Designing a minibinder for a Paenibacillus synthetase module

How can one small protein suit a surface that is partly oily and partly charged? This site, spread over helices and strands, poses that problem: nonpolar groups favor burial, while charged groups need water or a partner. The target is a non-ribosomal peptide synthetase module from Paenibacillus, possibly just one domain of it, and the binder is a 90-residue, three-helix minibinder. All structures and binding effects here are inferred by computation, not observed.

Target sequence: MAHRLATEYVKTCLQLTEAEMFSFIQMFVDQQVTLQVKVLENGNQEIVFQDDEGQEIVLSFEQKSGKYVCMGSCRLSNTRLANLMRIAVSEFKGSAIVNRIYSTYTMIYYYELGAVVKIVEAKGTIENIIYQYKDTLGQLEQMFLKQEIEREIEGVHQQINHLLDLRNALIETNIRSRIDSRLSQLTQRLFLLEA

Starting binder: VRKKKKKRKRRKRRKILNSLFDDKFEFLTLLAKLAERGNFDLYRELLKLLRVVRKLRKIKDPDELEKAFKKLMSSYKKFIKKYDKEEEKQ

This is the structural model for those sequences.
């Protein structure tokens, strides 16, 4: 089921300049979310809004070294609001642990510097690593070249489609198992390039 | 008047693209789950939807983008019904 019950932002860290703070607020305003911004006597700011159940969500920003720092947790039942928070973490190079909660499992996303570095599926007491980024210096340098990234993505899609066609044409189990192993590797590569 | 019309088109396009960003990330997560479970029939269906998401991000005309987005969401709803059926077997 792709129906999400809630999204929890745990240990979320955003460090925003004043201009980025305005951009953050504008993201919610553009989605017609009513916000209140409270400026406290010590210069800290609180951003207050409500989720679908009317529960008050407070994001506290502490002013440190000329930036506004939010470190905290919130639980959002509204997937639009959860998506705005995800875009904010990505856009502003933040970090977070994000629990996407479903009826029978939870998908745990680990963000560092605005990017997903690990995804875990949790079912009861069992946790399965679905994706884990392994960074090498060479791979990181290739990711910085935007045009090469788009070419690599297209190449991965073509390889996946070729293997799926081959898989459908072959019924021998050992060959299919080798194809499935390669498909899993390509799926992880796609996360690296797309995410 | 022309500035105002251009600004509204930019906002409409941005709203749709924000929705696509969540959909793309969900697609990648589901692809990983389907590959881990060896369900490559559904994997292939979802891969086609992911490629559509990428093509939509390149569309600059907001009206063209909206039409394509509605078609994508219809296809995604059909896929999710199939996915839910398979998940119930688990």
């Amino acid at each position: 089921m792709a129906h999400r019950l809630a999204t929890e932002y745990v240990k979320t860290c955003l460090q925003l300049t004043e201009a980025e703070m305005f951009s953050f607020i504008q993201m919610f305003v553009d989605q017609q979310v009513t916000l209140q911004v409270k400026v406290l006597e010590n210069g800290n700011q609180e951003i207050v809004f409500q989720d679908d159940e009317g529960q008050e969500i407070v994001l506290s920003f502490e002013q440190k070294s000329g930036k506004y720092v939010c470190m905290g947790s919130c639980r959002l039942s509204n997937t639009r609001l959860a998506n705005l928070m995800r875009i904010a973490v990505s856009e502003f190079k933040g970090s977070a642990i994000v629990n996407r909660i479903y009826s029978t499992y939870t998908m745990i996303y680990y963000y560092e510097l605005g990017a997903v570095v690990k995804i875990v599926e949790a079912k009861g007491t069992i946790e399965n690593i679905i994706y884990q980024y392994k960074d090498t210096l060479g791979q990181l340098e290739q990711m910085f070249l935007k045009q090469e990234i788009e070419r690599e993505i297209e190449g991965v899609h073509q390889q996946i489609n070729h293997l799926l066609d081959l898989r459908n044409a072959l019924i021998e189990t050992n060959i299919r198992s080798r194809i499935d192993s390669r498909l899993s590797q390509l799926t992880q590569r796609l996360f690296l390039l797309e995410a | 008047v022309r500035k105002k019309k251009k600004k509204r088109k930019r906002r409409k396009r941005r709203k749709i693209l924000n929705s696509l960003f969540d959909d793309k990330f969900e697609f990648l997560t589901l692809l990983a789950k389907l590959a881990e479970r060896g369900n490559f029939d559904l994997y292939r269906e979802l891969l086609k939807l992911l490629r559509v998401v990428r093509k939509l991000r390149k569309i600059k005309d907001p009206d063209e983008l909206e039409k394509a987005f509605k078609k994508l969401m219809s296809s995604y709803k059909k896929f999710i019904k199939k996915y839910d059926k398979e998940e119930e077997k688990q």

Each candidate carries one mutation in the binder and is compared with the parent sequence, meaning the best design up to that point.

1. Problem: Is the Y43→G candidate predicted to bind more strongly than the parent sequence? Solution: No, more weakly. On the binder's second helix, Y43 rests against target I160, L164 and T187 and hydrogen-bonds to T187. Glycine offers neither ring nor hydroxyl, and the candidate cannot be placed reliably on the target. Lost contact may be responsible, as may glycine's tendency to loosen a helix. Y43 stays.

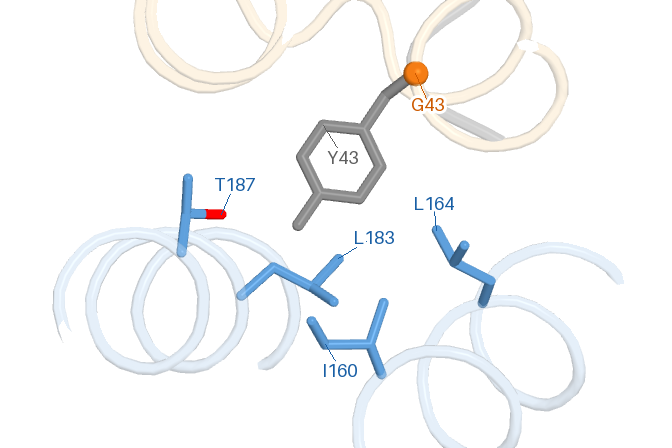
Y43→G, overlaid on the parent's pose, near target I160, L164 and T187, with the old side chain gray, the new one orange and target residues blue. Throughout, dashed lines are the polar contacts of just the one model drawn; the text follows the consensus of the predictions, so the two can differ.

2. Problem: Could D22→N cost the binder some of its grip? Solution: No, the predicted grip stays about as before. D22, on the first helix, forms salt bridges with target R4 and R86 and touches N83. Neutral asparagine gives up the bridges but still meets N83 and hydrogen-bonds to R86, which may compensate. Binder K15 also comes near the like-charged target R80. The parent sequence is unchanged.

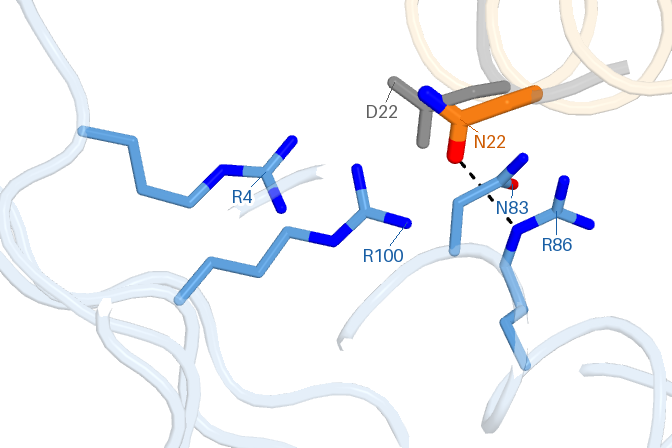
D22→N beside target R4, N83 and R86.

3. Problem: How does N18→L rate: better binder, worse binder, or equivalent? Solution: A far better binder, by prediction. N18, on the first helix, touches target I87 and makes a backbone hydrogen bond with N83. Leucine keeps that bond and trades I87 for Q31, R80, N83 and L84. Even polar side chains have carbon stretches, and leucine probably covers these, along with L84, without burying an amide of its own. L18 joins the parent sequence.

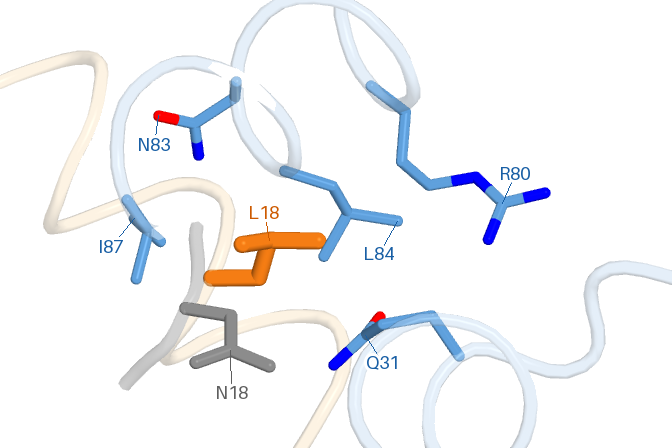
N18→L among target Q31, R80, N83, L84 and I87.

4. Problem: Is modelled binding preserved, improved, or reduced following A32→L? Solution: Improved. The small A32, farther along the first helix, only grazes target I130 and T187. Leucine reaches Y131, T187, Q188 and F191, apparently filling spare room beside aromatic rings. Elsewhere, binder R44 gains a hydrogen bond to the backbone of target L164, while binder E26, R51 and I80 lose links to target R4, H157 and A2, respectively. L32 is carried forward.

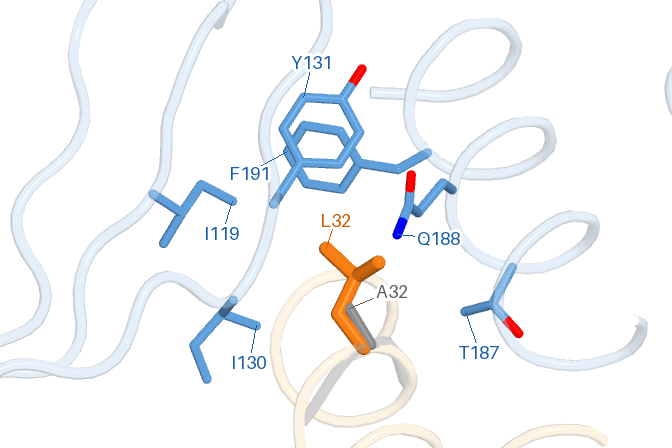
A32→L with target I130, Y131, T187, Q188 and F191.

5. Problem: Suppose F27→D were present. Would the binder be predicted to become poorer? Solution: Yes, much poorer. F27, on the first helix, has no lasting contact with the target, yet the aspartate candidate yields no trustworthy complex. The contacts do not explain this. Perhaps the ring supports the binder's own fold, where a charge would be disruptive. F27 is retained.

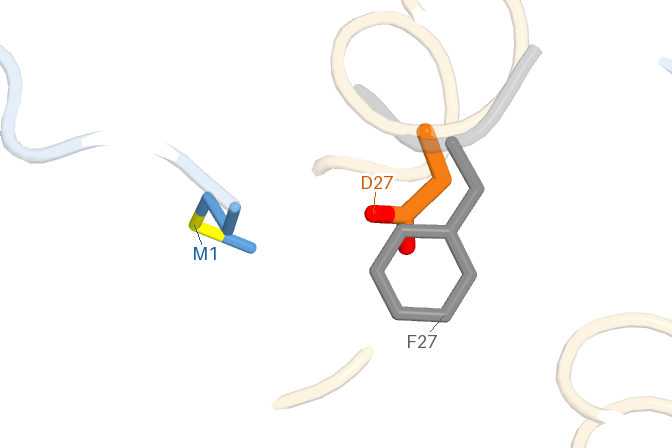
F27→D shown with target M1.

6. Problem: Is the L28→H candidate a stronger binder than the parent sequence? Solution: No, it is computed to be roughly equivalent. From the first helix, L28 lies against target L190, F191, E194 and A195. Histidine covers the same residues and adds a hydrogen bond to E194, which may just repay the cost of taking a polar ring out of water. Leucine remains.

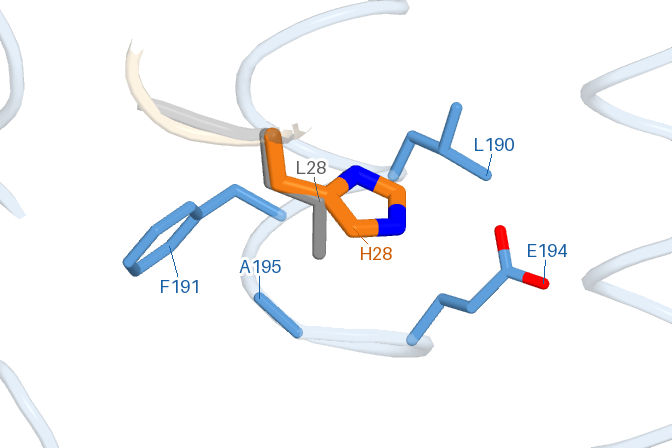
L28→H against target L190, F191, E194 and A195.

7. Problem: Could F21→W loosen the binder's hold? Solution: No, the modelled hold is much the same. F21, on the first helix, leans on target I87 and makes a backbone hydrogen bond with R86. Tryptophan does the same, so its larger ring seems to find nothing more to do. The mutation is not adopted.

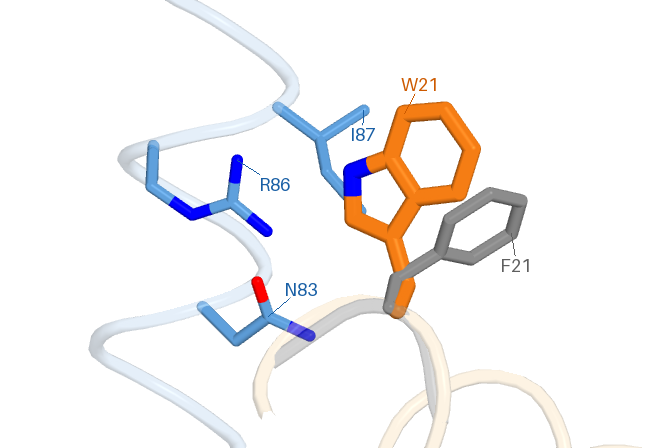
F21→W next to target R86 and I87.

8. Problem: Does R54→L make a better binder, a worse binder, or an equivalent one? Solution: A far worse one, in the prediction. R54 extends from the second helix to form salt bridges with target E150 and E194. Leucine cannot pair with these acids, and no dependable binding arrangement emerges. A positive charge between the glutamates probably helps fix the binder in position. R54 is kept.

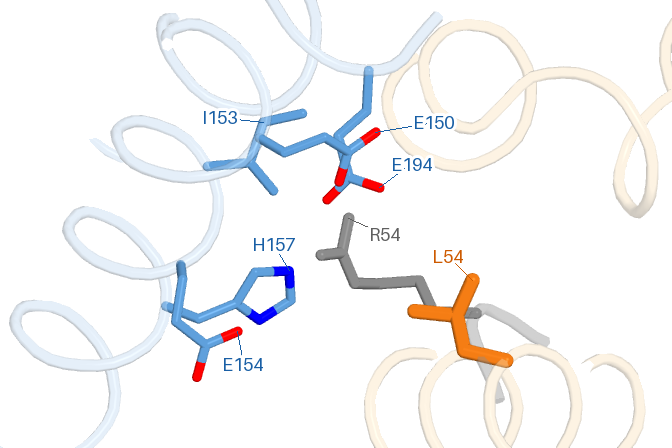
R54→L, overlaid on the parent's pose, near target E150 and E194.

9. Problem: Following L47→A, is predicted binding preserved, improved, or reduced? Solution: Essentially preserved. In the parent sequence, L47 on the second helix only brushes target H157, I160, N161, L164 and L190. Alanine holds no persistent contact, while binder R54 gains one with H157. Such a loosely engaged leucine appears to contribute little, but removing it brings no advantage, so it stays.

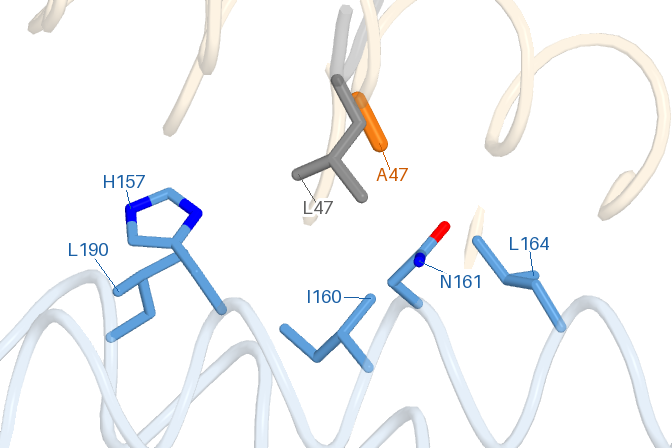
L47→A facing target H157, I160, N161, L164 and L190.

10. Problem: Suppose the binder carried L28→V. Would it bind more poorly? Solution: Yes, the prediction is much poorer. Valine keeps target F191 and E194 but loses L190 and A195. Binder L18 also loses target Q31 and R80, and binder R11 loses Q32, although binder D23 gains salt bridges with R4 and R86. These scattered changes suggest a shifted first helix. Since histidine is tolerated here, reach and shape probably matter more than oiliness, and valine is short and branches close to the backbone. L28 stays.

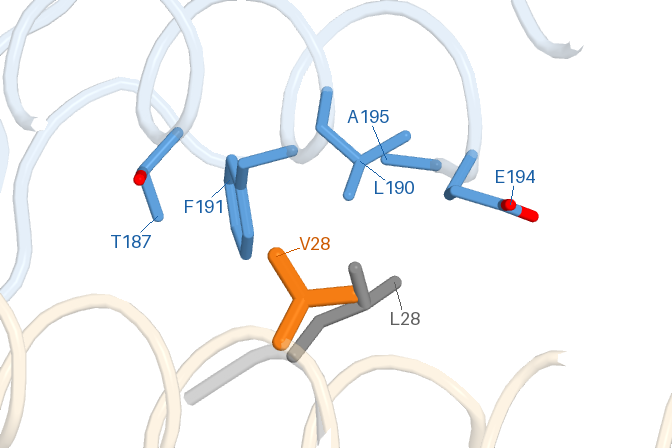
L28→V with target L190, F191, E194 and A195.

11. Problem: Is the F25→A candidate expected to bind more strongly than the parent sequence? Solution: No, far more weakly. F25 projects from the first helix into a pocket lined by target R86, R100, Y109, V116, F191 and A195, where strands and helices meet. With alanine, the binder's placement becomes uncertain. A methyl group presumably leaves empty most of the space that the ring fills. F25 is retained.

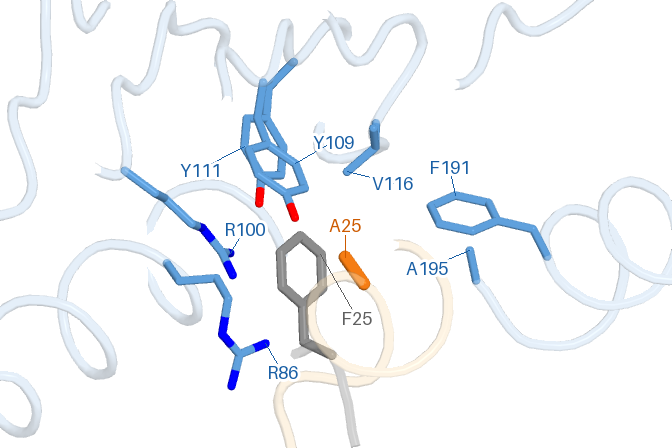
F25→A amid target R86, R100, Y109, V116, F191 and A195.

12. Problem: Could L18→T cost the binder some of its grip? Solution: Yes, the predicted grip loosens. Threonine keeps the backbone hydrogen bond with target N83 and adds a hydrogen bond to Q31, but gives up leucine's snug fit against Q31, R80, N83 and L84. New contacts from binder L32 to target I130 and binder K33 to target E121 do not make up the difference. Leucine outperforms both threonine and asparagine, suggesting that nonpolar coverage is what counts here. L18 remains.

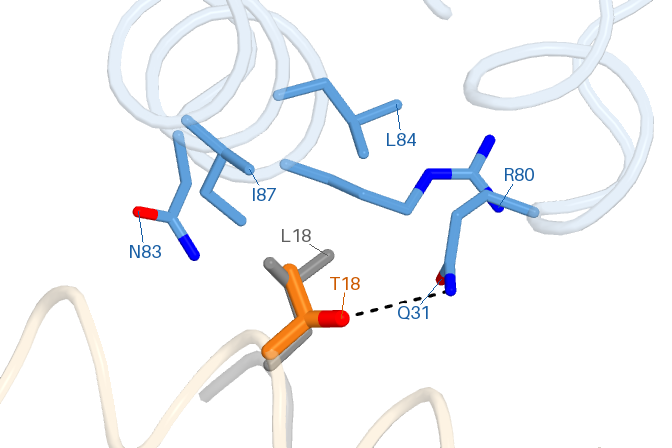
L18→T among target Q31, R80, N83 and L84.

13. Problem: How should Y76→F be judged: better binder, worse binder, or equivalent? Solution: A much worse binder, as computed. Y76, on the third helix, touches target M1. Phenylalanine lacks only the hydroxyl, yet the candidate settles into no credible position on the target. The M1 contact does not account for so large an effect, and a role for the hydroxyl within the binder is only a guess. Y76 is kept.

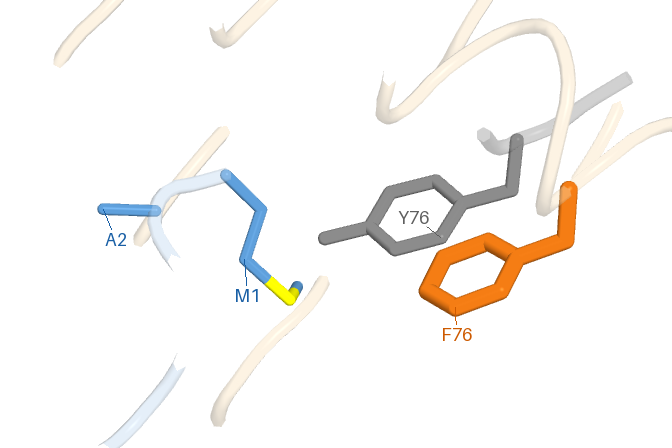
Y76→F beside target M1 and A2.

14. Problem: Is computed binding preserved, improved, or reduced following F21→S? Solution: Improved. Serine gives up the ring's contact with target I87, keeps the backbone hydrogen bond with R86 and adds a side-chain hydrogen bond to that arginine. Next door, binder D22 regains a salt bridge with R86. Given that tryptophan brings no gain, a small polar group plausibly serves this position better than bulk, by letting R86 pair with the binder. S21 enters the parent sequence.

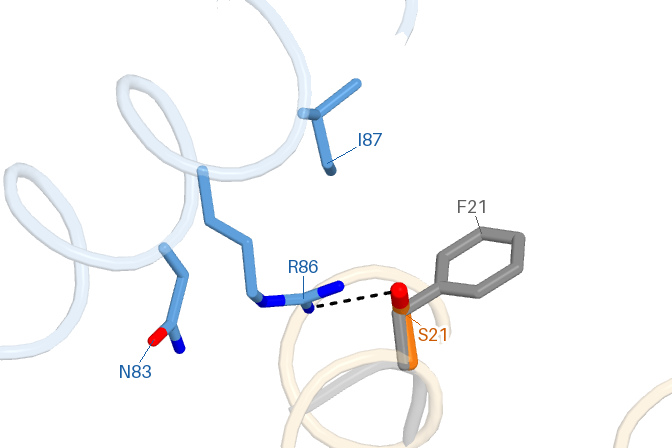
F21→S next to target R86 and I87.

15. Problem: Suppose F25→K were present. Would predicted binding become poorer? Solution: Yes, far poorer. As with alanine, no convincing complex forms. Lysine has length, but lacks the flat face that phenylalanine presents to target Y109, V116 and F191, and it would bring a positive charge toward R86 and R100. Together, these mutations suggest that the pocket needs a bulky nonpolar occupant. F25 stays.

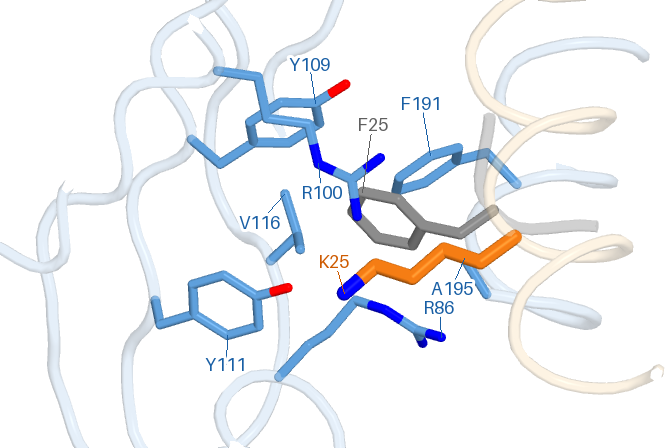
F25→K, overlaid on the parent's pose, amid target R86, R100, Y109, V116 and F191.

16. Problem: Is the R51→Q candidate a stronger binder than the parent sequence? Solution: No, the two are predicted to be about equal. R51, on the second helix, forms a salt bridge with target E154 and rests on H157. Glutamine loses the bridge but stays against H157 and hydrogen-bonds to it. That exchange seems to be an even one, so R51 remains.

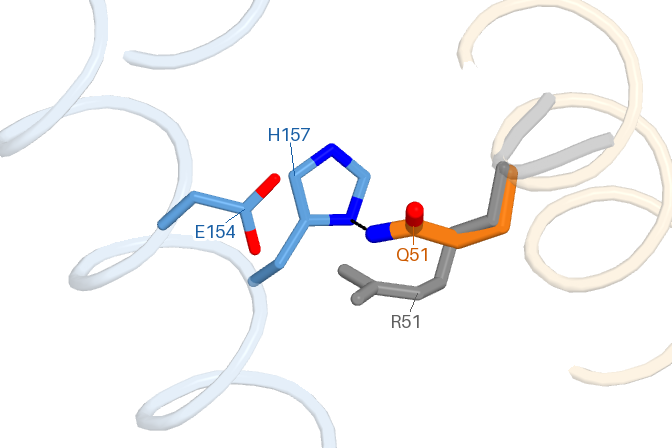
R51→Q with target E154 and H157.

17. Problem: Could D84→E weaken the binder's grip? Solution: No, the expected grip is about unchanged. D84, on the third helix, only skims target M1, and the longer glutamate finds no regular partner. Binder R44 also loses its hydrogen bond to the backbone of target L164, without evident cost. Position 84 appears peripheral, and the mutation is not carried forward.

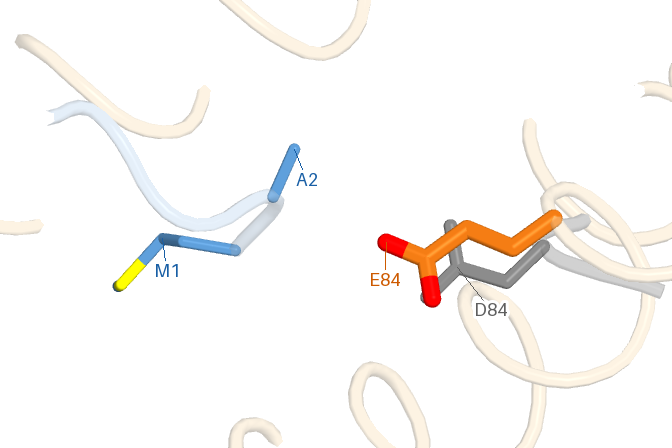
D84→E near target M1 and A2.

The best design overall combines N18→L, A32→L and F21→S. It is predicted to bind far better than the starting binder, and its interface is modelled with confidence.

Final binder: VRKKKKKRKRRKRRKILLSLSDDKFEFLTLLLKLAERGNFDLYRELLKLLRVVRKLRKIKDPDELEKAFKKLMSSYKKFIKKYDKEEEKQ

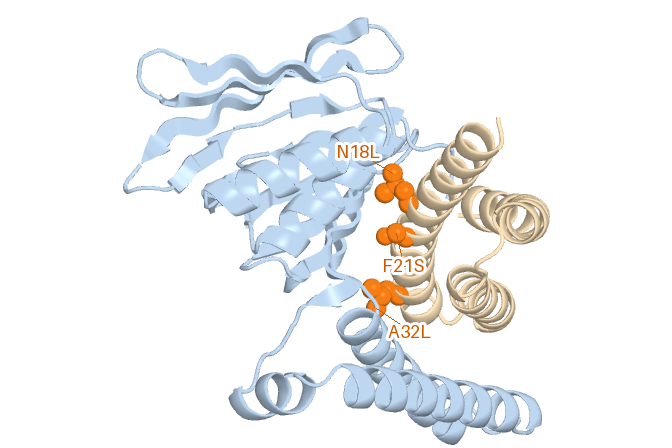
The whole final complex, with the target pale blue, the binder pale orange and side chains that differ from the start as orange spheres.

What, then, does this target want? On the binder's first helix, the predictions favor a bulky nonpolar ring at 25 for the pocket around target Y109, V116 and F191. They favor leucine at 18, against target R80, N83 and L84, and at 32, beside Y131 and F191. Position 28 calls for enough reach to span target L190 to A195, which leucine or histidine supplies, while 21 does best with a small polar side chain that hydrogen-bonds to target R86.

On the second helix, the predictions favor tyrosine at 43, against target I160, L164 and T187, and arginine at 54, between E150 and E194. Salt bridges differ in worth, since binder positions 22 and 51 both accept a neutral amide. Positions 47 and 84 also tolerate the mutations tried.

The predictions argue against shrinking or charging binder F25, putting short branched residues at 18 or 28, and stripping away Y43 or the charge of R54. They also favor leaving binder F27 and Y76 alone, even though their target contacts say little about why.